The binder covered a patch of β-strands on a gammaproteobacterial peptidase M20 dimerisation domain-containing protein, where exposed backbone and hydrophobic side chains lay among charged residues.

Target sequence: MLESNGQSIGVVNAIVGQRRYTVTLNGESNHAGTTPMGYRRDTVYAFSRICHQSVEKAKKMGDPLVLTFGKVEPRPNTVNVVPGKTTFTIDCRHTDATVLRDFTQQLENDMRAICDEMDIGIDIDLWMDEEPVPMNKEPGRHPDRIV

Starting 94-residue minibinder: GEIYFTKNQYKLMLQKLVEKMKQEPKFKERYGSFKGLDEYLEKLINNNVNTVKGDTISEEKIKTRMALLAEYLMPGEGIDWSDDIEEIVEEFSQ

Computed backbone of the complex, before any changes:
């Protein structure tokens, strides 16, 4: 629980590192009924491969790594059109700077590899890159602080 | 087509957004006792600007990033900052 004084909120944000992205996938919008599966540049399918592979790696890494795809916006978001553009967010956090950096660099590489295989363009925009703050003592778990 | 701004212009846009957010009653309620608030906000802005690759950033990325930062600072309040963001960006297009 975050304490209502601003000092506790600031300390919690500085303790864990976080890397946050907006990613845009660019494929091709086509009519669903006439586009053979082999010719599709389906950005929702590309996102699904990215999401599945990355979450499985995060689970294997284990705590305290957390990885969240909290917002996914396919375009045109229409029942009969292959989605030619998908924008999504990534929120990745860890208490160790090297683990966070290495995991997210592998994540970026994996996303590019999937998109290269599928002939889908990708734009990766890292918009928050906060390093964790080393702790000399174990942070409290009482209601007025979160780590 | 696409409009681009310098990193310095982007930093000023973020500063204007954060100053506008500081006037919001819900912001004051959430952060009112935070003694290091201005230093924290300045660091947050600088870190955001420092993630920009190269010398410029597109208008589209600016608007997206500003909206994300606003949501980060005031999650779940239901306040729509999009008009404020548009107004701020338009000021720099002159």
């Amino acid at each position: 629980m975050l304490e209502s004084n601003g000092q506790s909120i600031g300390v919690v944000n500085a303790i864990v590192g976080q890397r946050r992205y907006t990613v845009t996938l660019n494929g091709e919008s086509n009519h669903a009924g006439t586009t053979p599966m082999g010719y599709r540049r389906d950005t929702v399918y590309a996102f699904s491969r990215i999401c599945h592979q990355s979450v499985e790696k995060a689970k294997k890494m284990g705590d305290p790594l957390v990885l969240t795809f909290g917002k996914v916006e396919p375009r045109p978001n229409t029942v009969n059109v292959v989605p030619g553009k998908t924008t999504f967010t990534i929120d990745c956090r860890h208490t160790d700077a090297t683990v966070l950096r290495d995991f997210t660099q592998q994540l970026e590489n994996d996303m590019r590899a999937i998109c290269d295989e599928m002939d889908i363009g990708i734009d990766i925009d890292l918009w928050m890159d906060e390093e964790p703050v080393p702790m000399n003592k174990e942070p409290g778990r009482h209601p007025d602080r979160i780590v | 087509g696409e409009i681009y701004f310098t990193k310095n212009q982007y930093k000023l846009m973020l500063q204007k957004l954060v100053e506008k957010m500081k006037q919001e009653p819900k912001f004051k309620e959430r952060y009112g006792s935070f003694k290091g608030l201005d230093e924290y906000l300045e660091k947050l802005i600088n870190n955001n600007v420092n993630t920009v690759k190269g010398d410029t950033i597109s208008e589209e990325k600016i608007k997206t990033r500003m909206a994300l930062l606003a949501e980060y600072l005031m999650p779940g309040e239901g306040i729509d900052w999009s008009d404020d963001i548009e107004e701020i960006v338009e000021e720099f297009s002159q």

Binder helices 3 and 4 faced target residues Asp123 to Glu130 and the neighboring strands. Each mutant was compared with the parent, the best design up to that point. All structures and effects on binding were computed, and none was tested experimentally.

## Mutant 1

R65N+L69K was expected to be a much weaker binder than the parent. In binder helix 4, Arg65 had formed a salt bridge with target Asp125, hydrogen-bonded to the Leu126 backbone and rested against Trp127, which Leu69 only grazed. Asparagine lacks arginine's reach and charge, a plausible reason why no reliable complex emerged.

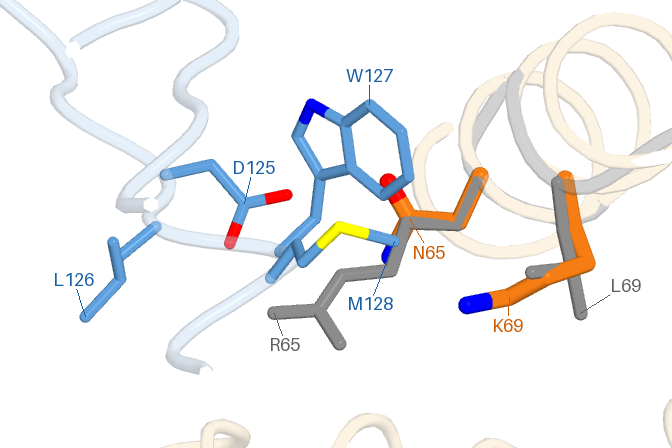
R65N+L69K overlaid on the parent's pose near target Asp125 to Met128, with old side chains gray, new ones orange and target residues blue. Only one of the repeated predictions is pictured each time, with dashes for its possible hydrogen bonds; the discussion ignores those that don't recur across predictions.

## Mutant 2

With F34L+R65L, a much weaker binder was predicted. Binder loop residue Phe34 had made no persistent contact, whereas leucine at 65 could supply neither arginine's salt bridge nor its hydrogen bond. The binding position became uncertain.

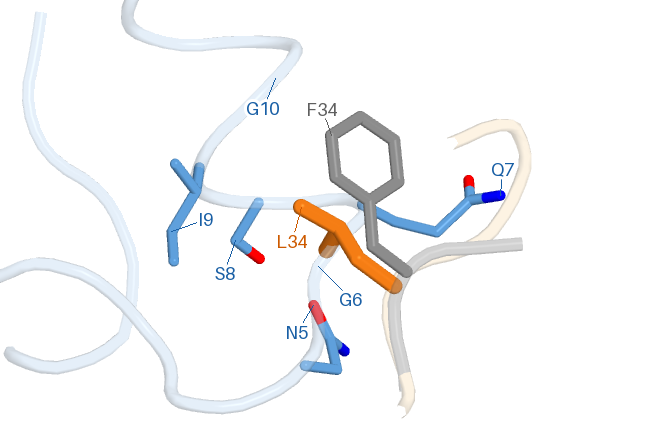
F34L overlaid on the parent's pose, with target Asn5 to Gly10.

## Mutant 3

R65I+L69T was also expected to bind far more weakly. No dependable arrangement was found. Isoleucine offered no partner for target Asp125, and both new side chains are β-branched, which may have strained binder helix 4.

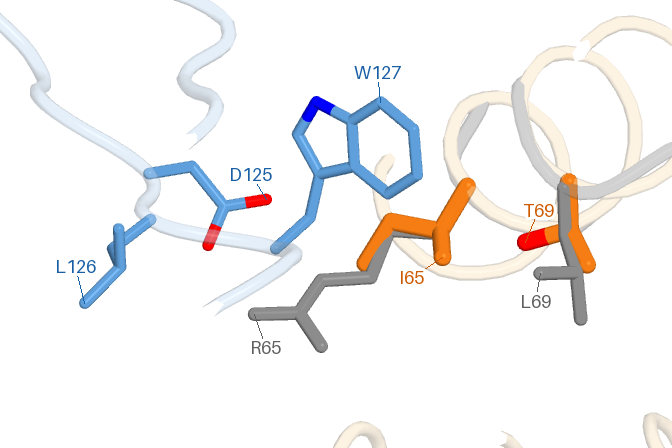
R65I+L69T overlaid on the parent's pose beside target Asp125, Leu126 and Trp127.

## Mutant 4

Predicted binding fell sharply with R65K+E71K. Lysine at 65 kept the charge but lacked arginine's flat, hydrogen-bonding guanidinium group. The other replacement put a positive charge where binder Glu71 had paired with target Lys71. Either could explain the poorly defined complex.

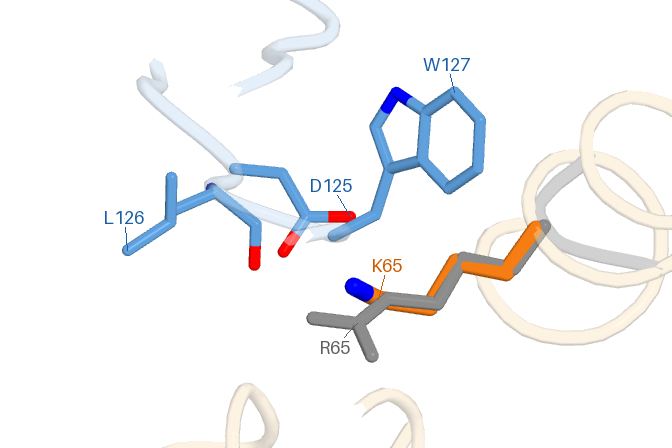
R65K overlaid on the parent's pose near target Asp125 to Trp127.

## Mutant 5

S33L+K61Y gave what was expected to be a much weaker binder. In binder helix 4, Lys61 had formed a salt bridge with target Asp123 and lain against Asp125. Tyrosine managed only a hydrogen bond to Asp123, and the binder moved. Loop position 33 had no lasting contact either way, suggesting that this acidic patch favored a positive charge.

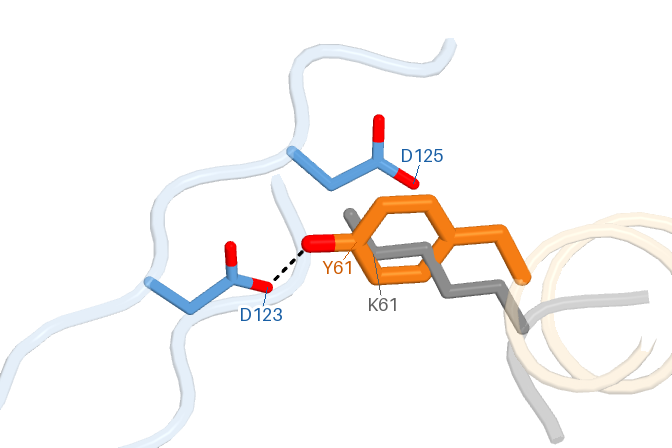
K61Y with target Asp123 and Asp125.

## Mutant 6

For T51E+T64Y, the expectation was a far weaker binder. Thr51 in binder helix 3 had hydrogen-bonded to the target's Leu126 backbone and nestled against Leu126 and Trp127, while Thr64 in helix 4 had only brushed Thr22. Glutamate lacks threonine's hydroxyl donor, and both replacements added bulk, perhaps explaining why the binder could not be placed reliably.

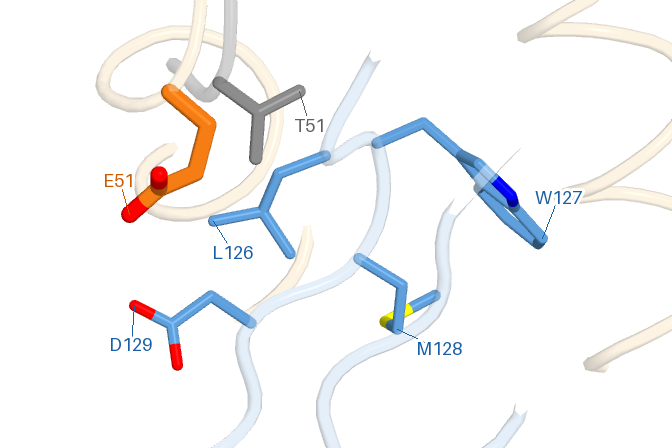
T51E beside target Leu126 to Asp129.

## Mutant 7

R30E+Y72F left the expected binding essentially unchanged, and the parent was kept. Tyr72 in binder helix 4 had hydrogen-bonded to target Gln18 and rested on Arg20 and Met128. In a shifted pose, phenylalanine lost the hydrogen bond, kept the packing and reached Asn13, so the ring seemed more important than the hydroxyl. Position 30 in helix 2 made no stable contact.

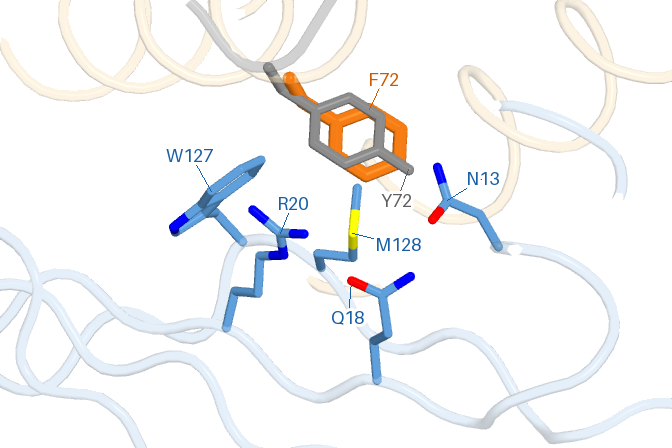
Y72F with target Asn13, Gln18, Arg20, Trp127 and Met128.

## Mutant 8

N48F+R65Y was expected to be a considerably weaker binder. Asn48 in binder helix 3 had hydrogen-bonded to the target's Trp127 backbone. Two large rings may have crowded this strand, and tyrosine could not balance the charge of Asp125. The model settled on no trustworthy pose.

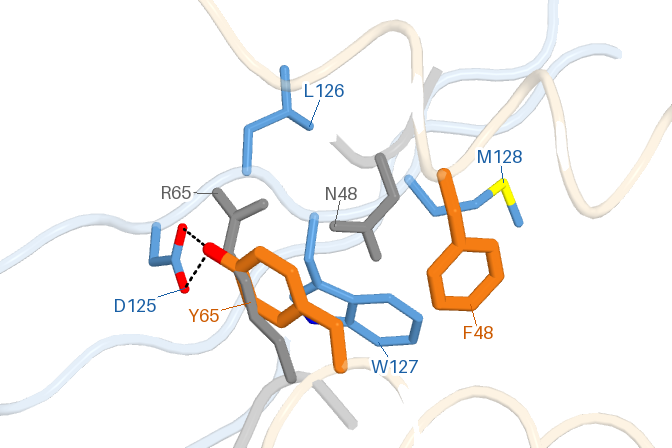
N48F+R65Y beside target Asp125 to Met128.

## Mutant 9

A much weaker binder was predicted for E60H+R65Q. Glu60 in binder helix 4 had only skimmed target Lys85. Glutamine at 65 could donate hydrogen bonds but not form the Asp125 salt bridge, the likelier reason that the complex became ill defined.

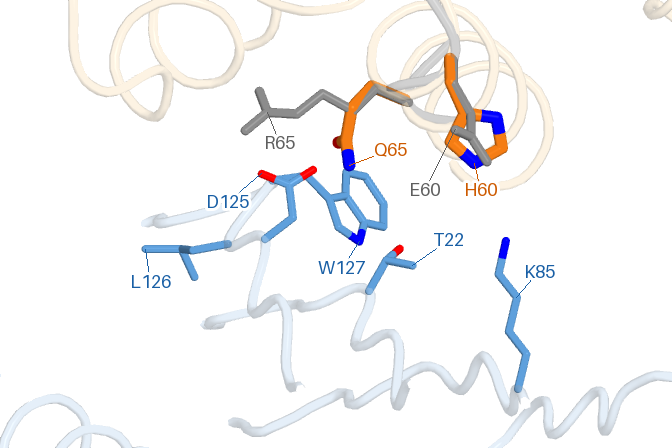
E60H+R65Q overlaid on the parent's pose, with target Lys85 and Asp125 to Trp127.

## Mutant 10

T51Y+K53E was expected to bind much more weakly. Binder loop residue Lys53 had sat near the like-charged target Arg112, so glutamate might have relieved repulsion, yet no credible pose resulted. Tyrosine was possibly too large for the space that Thr51 had filled against target Leu126.

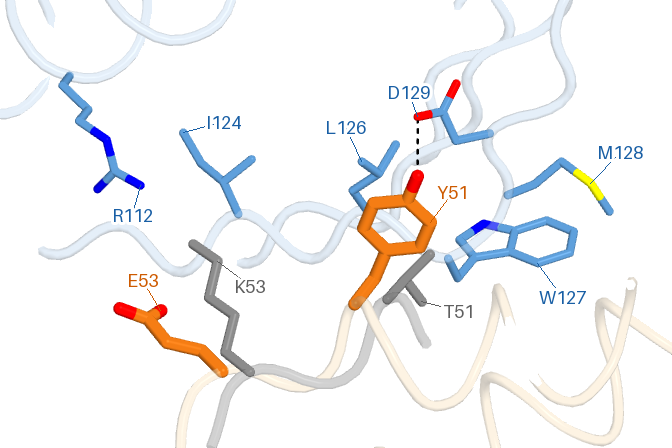
T51Y+K53E with target Arg112, Leu126 and Trp127.

## Mutant 11

With N47R+L69Y, the expected strength was about the same, and the parent stayed. In binder helix 3, position 47 traded a hydrogen bond to target Glu130 for a salt bridge and packing, while Tyr69 still only grazed Trp127. The binder shifted and its Tyr72 lost the hydrogen bond to target Gln18, perhaps offsetting any gain.

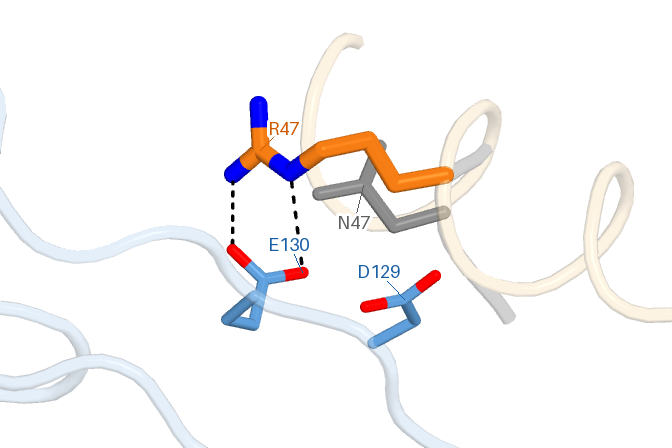
N47R with target Asp129 and Glu130.

## Mutant 12

F34Y+K35E was expected to be a stronger binder and became the parent. Neither binder loop position held a consistent target contact before or after. The pose changed, however, bringing binder Tyr40 and Tyr72 against His142 in a target loop. The benefit therefore appeared indirect and could not be assigned to either replacement.

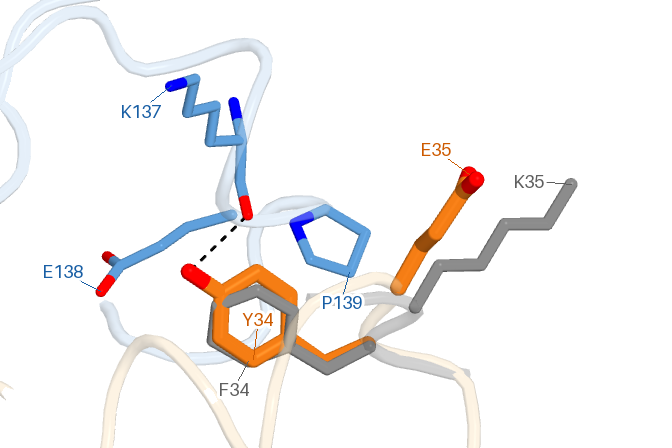
F34Y+K35E near target Lys137 to Pro139, with the old binder overlaid on the new pose.

## Mutant 13

E29K+S33K was predicted to be neither stronger nor weaker, and was not adopted. The replaced residues, in binder helix 2 and the following loop, made no lasting contacts. As the pose moved, binder Tyr34 met target Pro143 and binder Glu39 paired with target Arg141, but Tyr72 left target His142, an apparently even exchange.

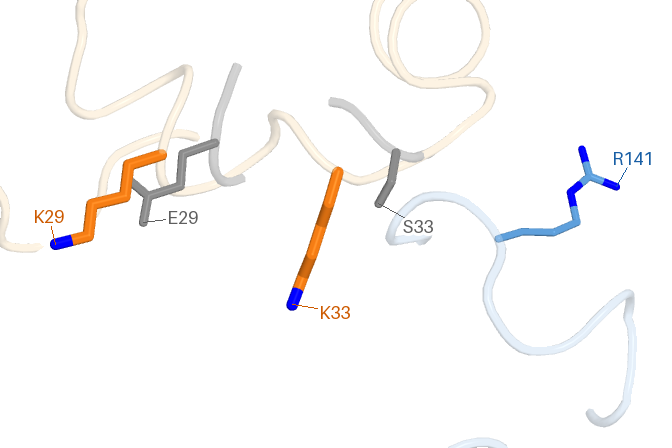
E29K+S33K with target Arg141.

## Mutant 14

R30H+Y72Q yielded a far weaker predicted binder. The parent's Tyr72 had contacted target Gln18, Arg20, Met128 and His142, whereas glutamine, in a shifted pose, only hydrogen-bonded to and lay against Arg20. Position 30 stayed out of contact. New contacts from binder Asn47 and Thr51 seemingly could not make up for the missing ring.

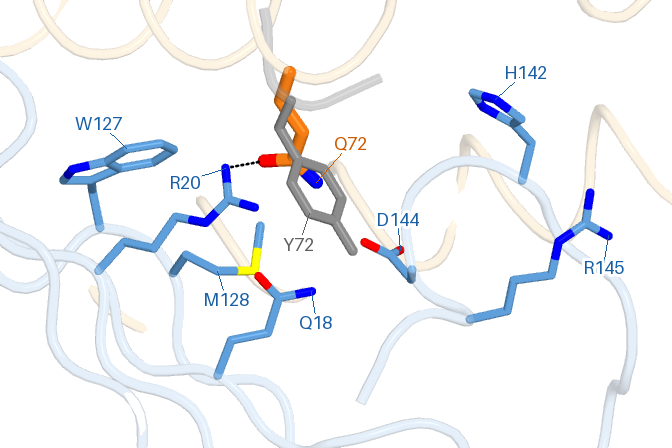
Y72Q among target Gln18, Arg20, Met128 and His142.

## Mutant 15

L44A+Y72N was likewise expected to be a much weaker binder. Asparagine at 72 made just a hydrogen bond to target Arg20, and alanine in binder helix 3 gave up Leu44's light contact with target Met128 and Glu130. The binder moved, and its Asn48 lost the bond to the target's Trp127 backbone. Both smaller side chains probably left Met128 poorly covered.

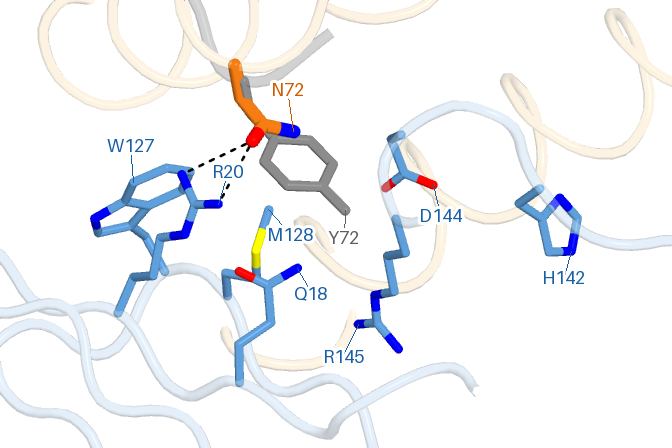
Y72N among target Gln18, Arg20, Met128 and His142.

## Mutant 16

For E42S+N48I, the expectation was a stronger binder, and both replacements were carried forward. In binder helix 3, isoleucine exchanged Asn48's backbone hydrogen bond for hydrophobic contact with target Trp127 and Met128. Nearby, binder Leu44 settled onto Met128, Asn47 hydrogen-bonded to the Asp129 backbone, and Thr51 moved its packing from Leu126 to Trp127. Position 42 had no stable contact, making N48I the likelier contributor, although it was not tried alone.

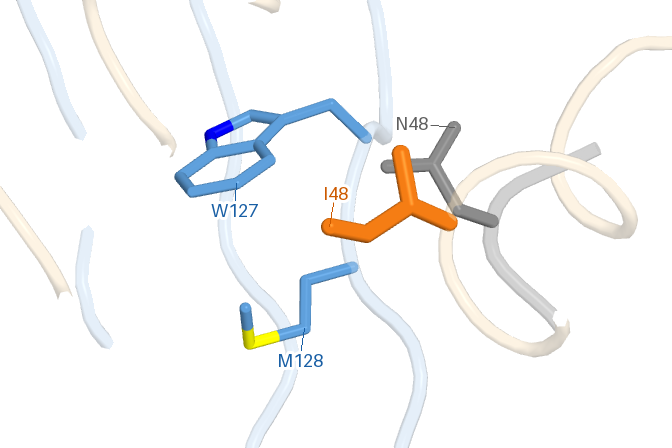
N48I with target Trp127 and Met128.

## Mutant 17

R65F+L68M was expected to be a far weaker binder than the new parent. Both original helix 4 residues had lain against target Trp127. The replacements could in principle still cover that ring, but neither could bond to Asp125 or the Leu126 backbone as arginine had, and no reliable complex formed.

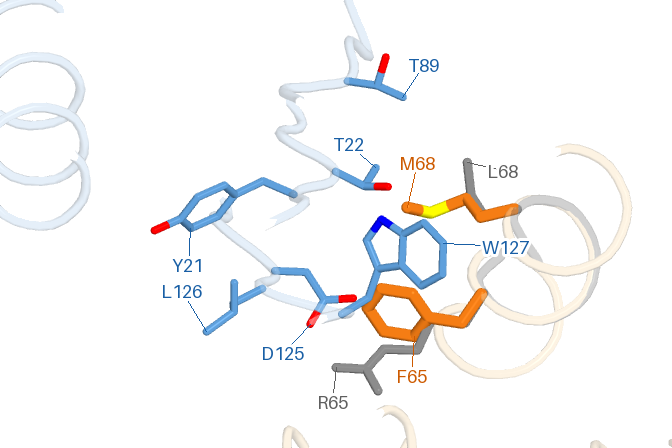
R65F+L68M overlaid on the parent's pose near target Asp125 to Trp127.

## Mutant 18

K61R+Y72E produced a much weaker predicted binder. Arginine at 61 formed salt bridges with target Asp123 and Asp125, and glutamate at 72 formed one with Arg20. However, the tyrosine's contacts with target Gln18, Met128 and His142 vanished. The pose shifted, costing binder Tyr31 its hydrogen bond to His142 and Tyr34 its contacts with Gly140. Added charge pairs apparently could not substitute for aromatic packing.

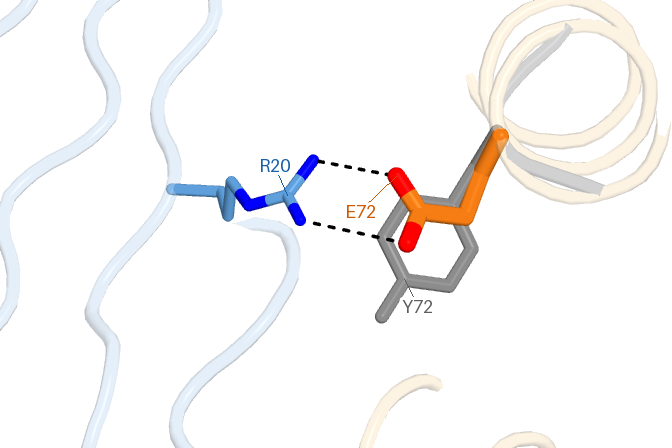
Y72E with target Arg20, the old binder overlaid on the new pose.

## What the predictions favored

The best design was mutant 16, carrying F34Y+K35E+E42S+N48I. It had a confidently modeled interface and was expected to be a much stronger binder than the starting design.

Final sequence: GEIYFTKNQYKLMLQKLVEKMKQEPKFKERYGSYEGLDEYLSKLINNIVNTVKGDTISEEKIKTRMALLAEYLMPGEGIDWSDDIEEIVEEFSQ

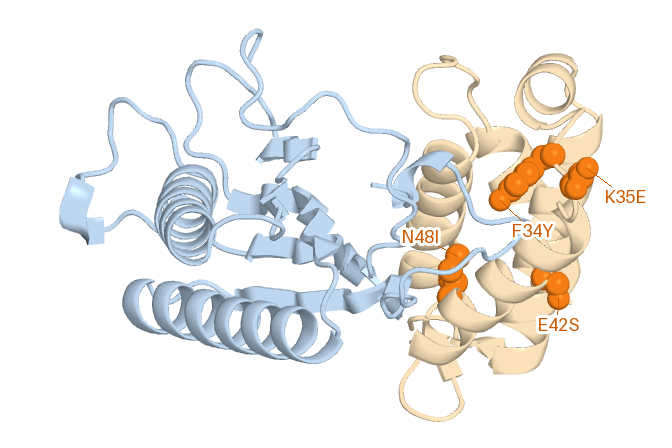
The final complex, with the target pale blue, the binder pale orange and side chains differing from the start as orange spheres.

The predictions favored hydrophobic cover for target Trp127 and Met128, supplied by binder Leu44, Ile48 and Leu68, with a small hydrogen-bond donor, Thr51, at the Leu126 backbone. Binder Asn47 secured the target's Asp129 backbone. Complementary charges flanked this core: binder Lys61 and Arg65 faced target Asp123 and Asp125, and binder Glu71 faced target Lys71.

Binder position 72 called for an aromatic ring against target Arg20 and Met128. In the final model, binder Tyr31, Tyr34 and Tyr40 also engaged the target loop from Gly140 to His142, with Tyr34 hydrogen-bonding to its backbone.

Replacing Arg65 was the clearest thing to avoid, since every such mutant was predicted to be much weaker, although each carried a second replacement. With the same caveat, the models disfavored larger residues at binder position 51, loss of positive charge at 61, and nonaromatic polar residues at 72, even when these formed a new hydrogen bond or salt bridge.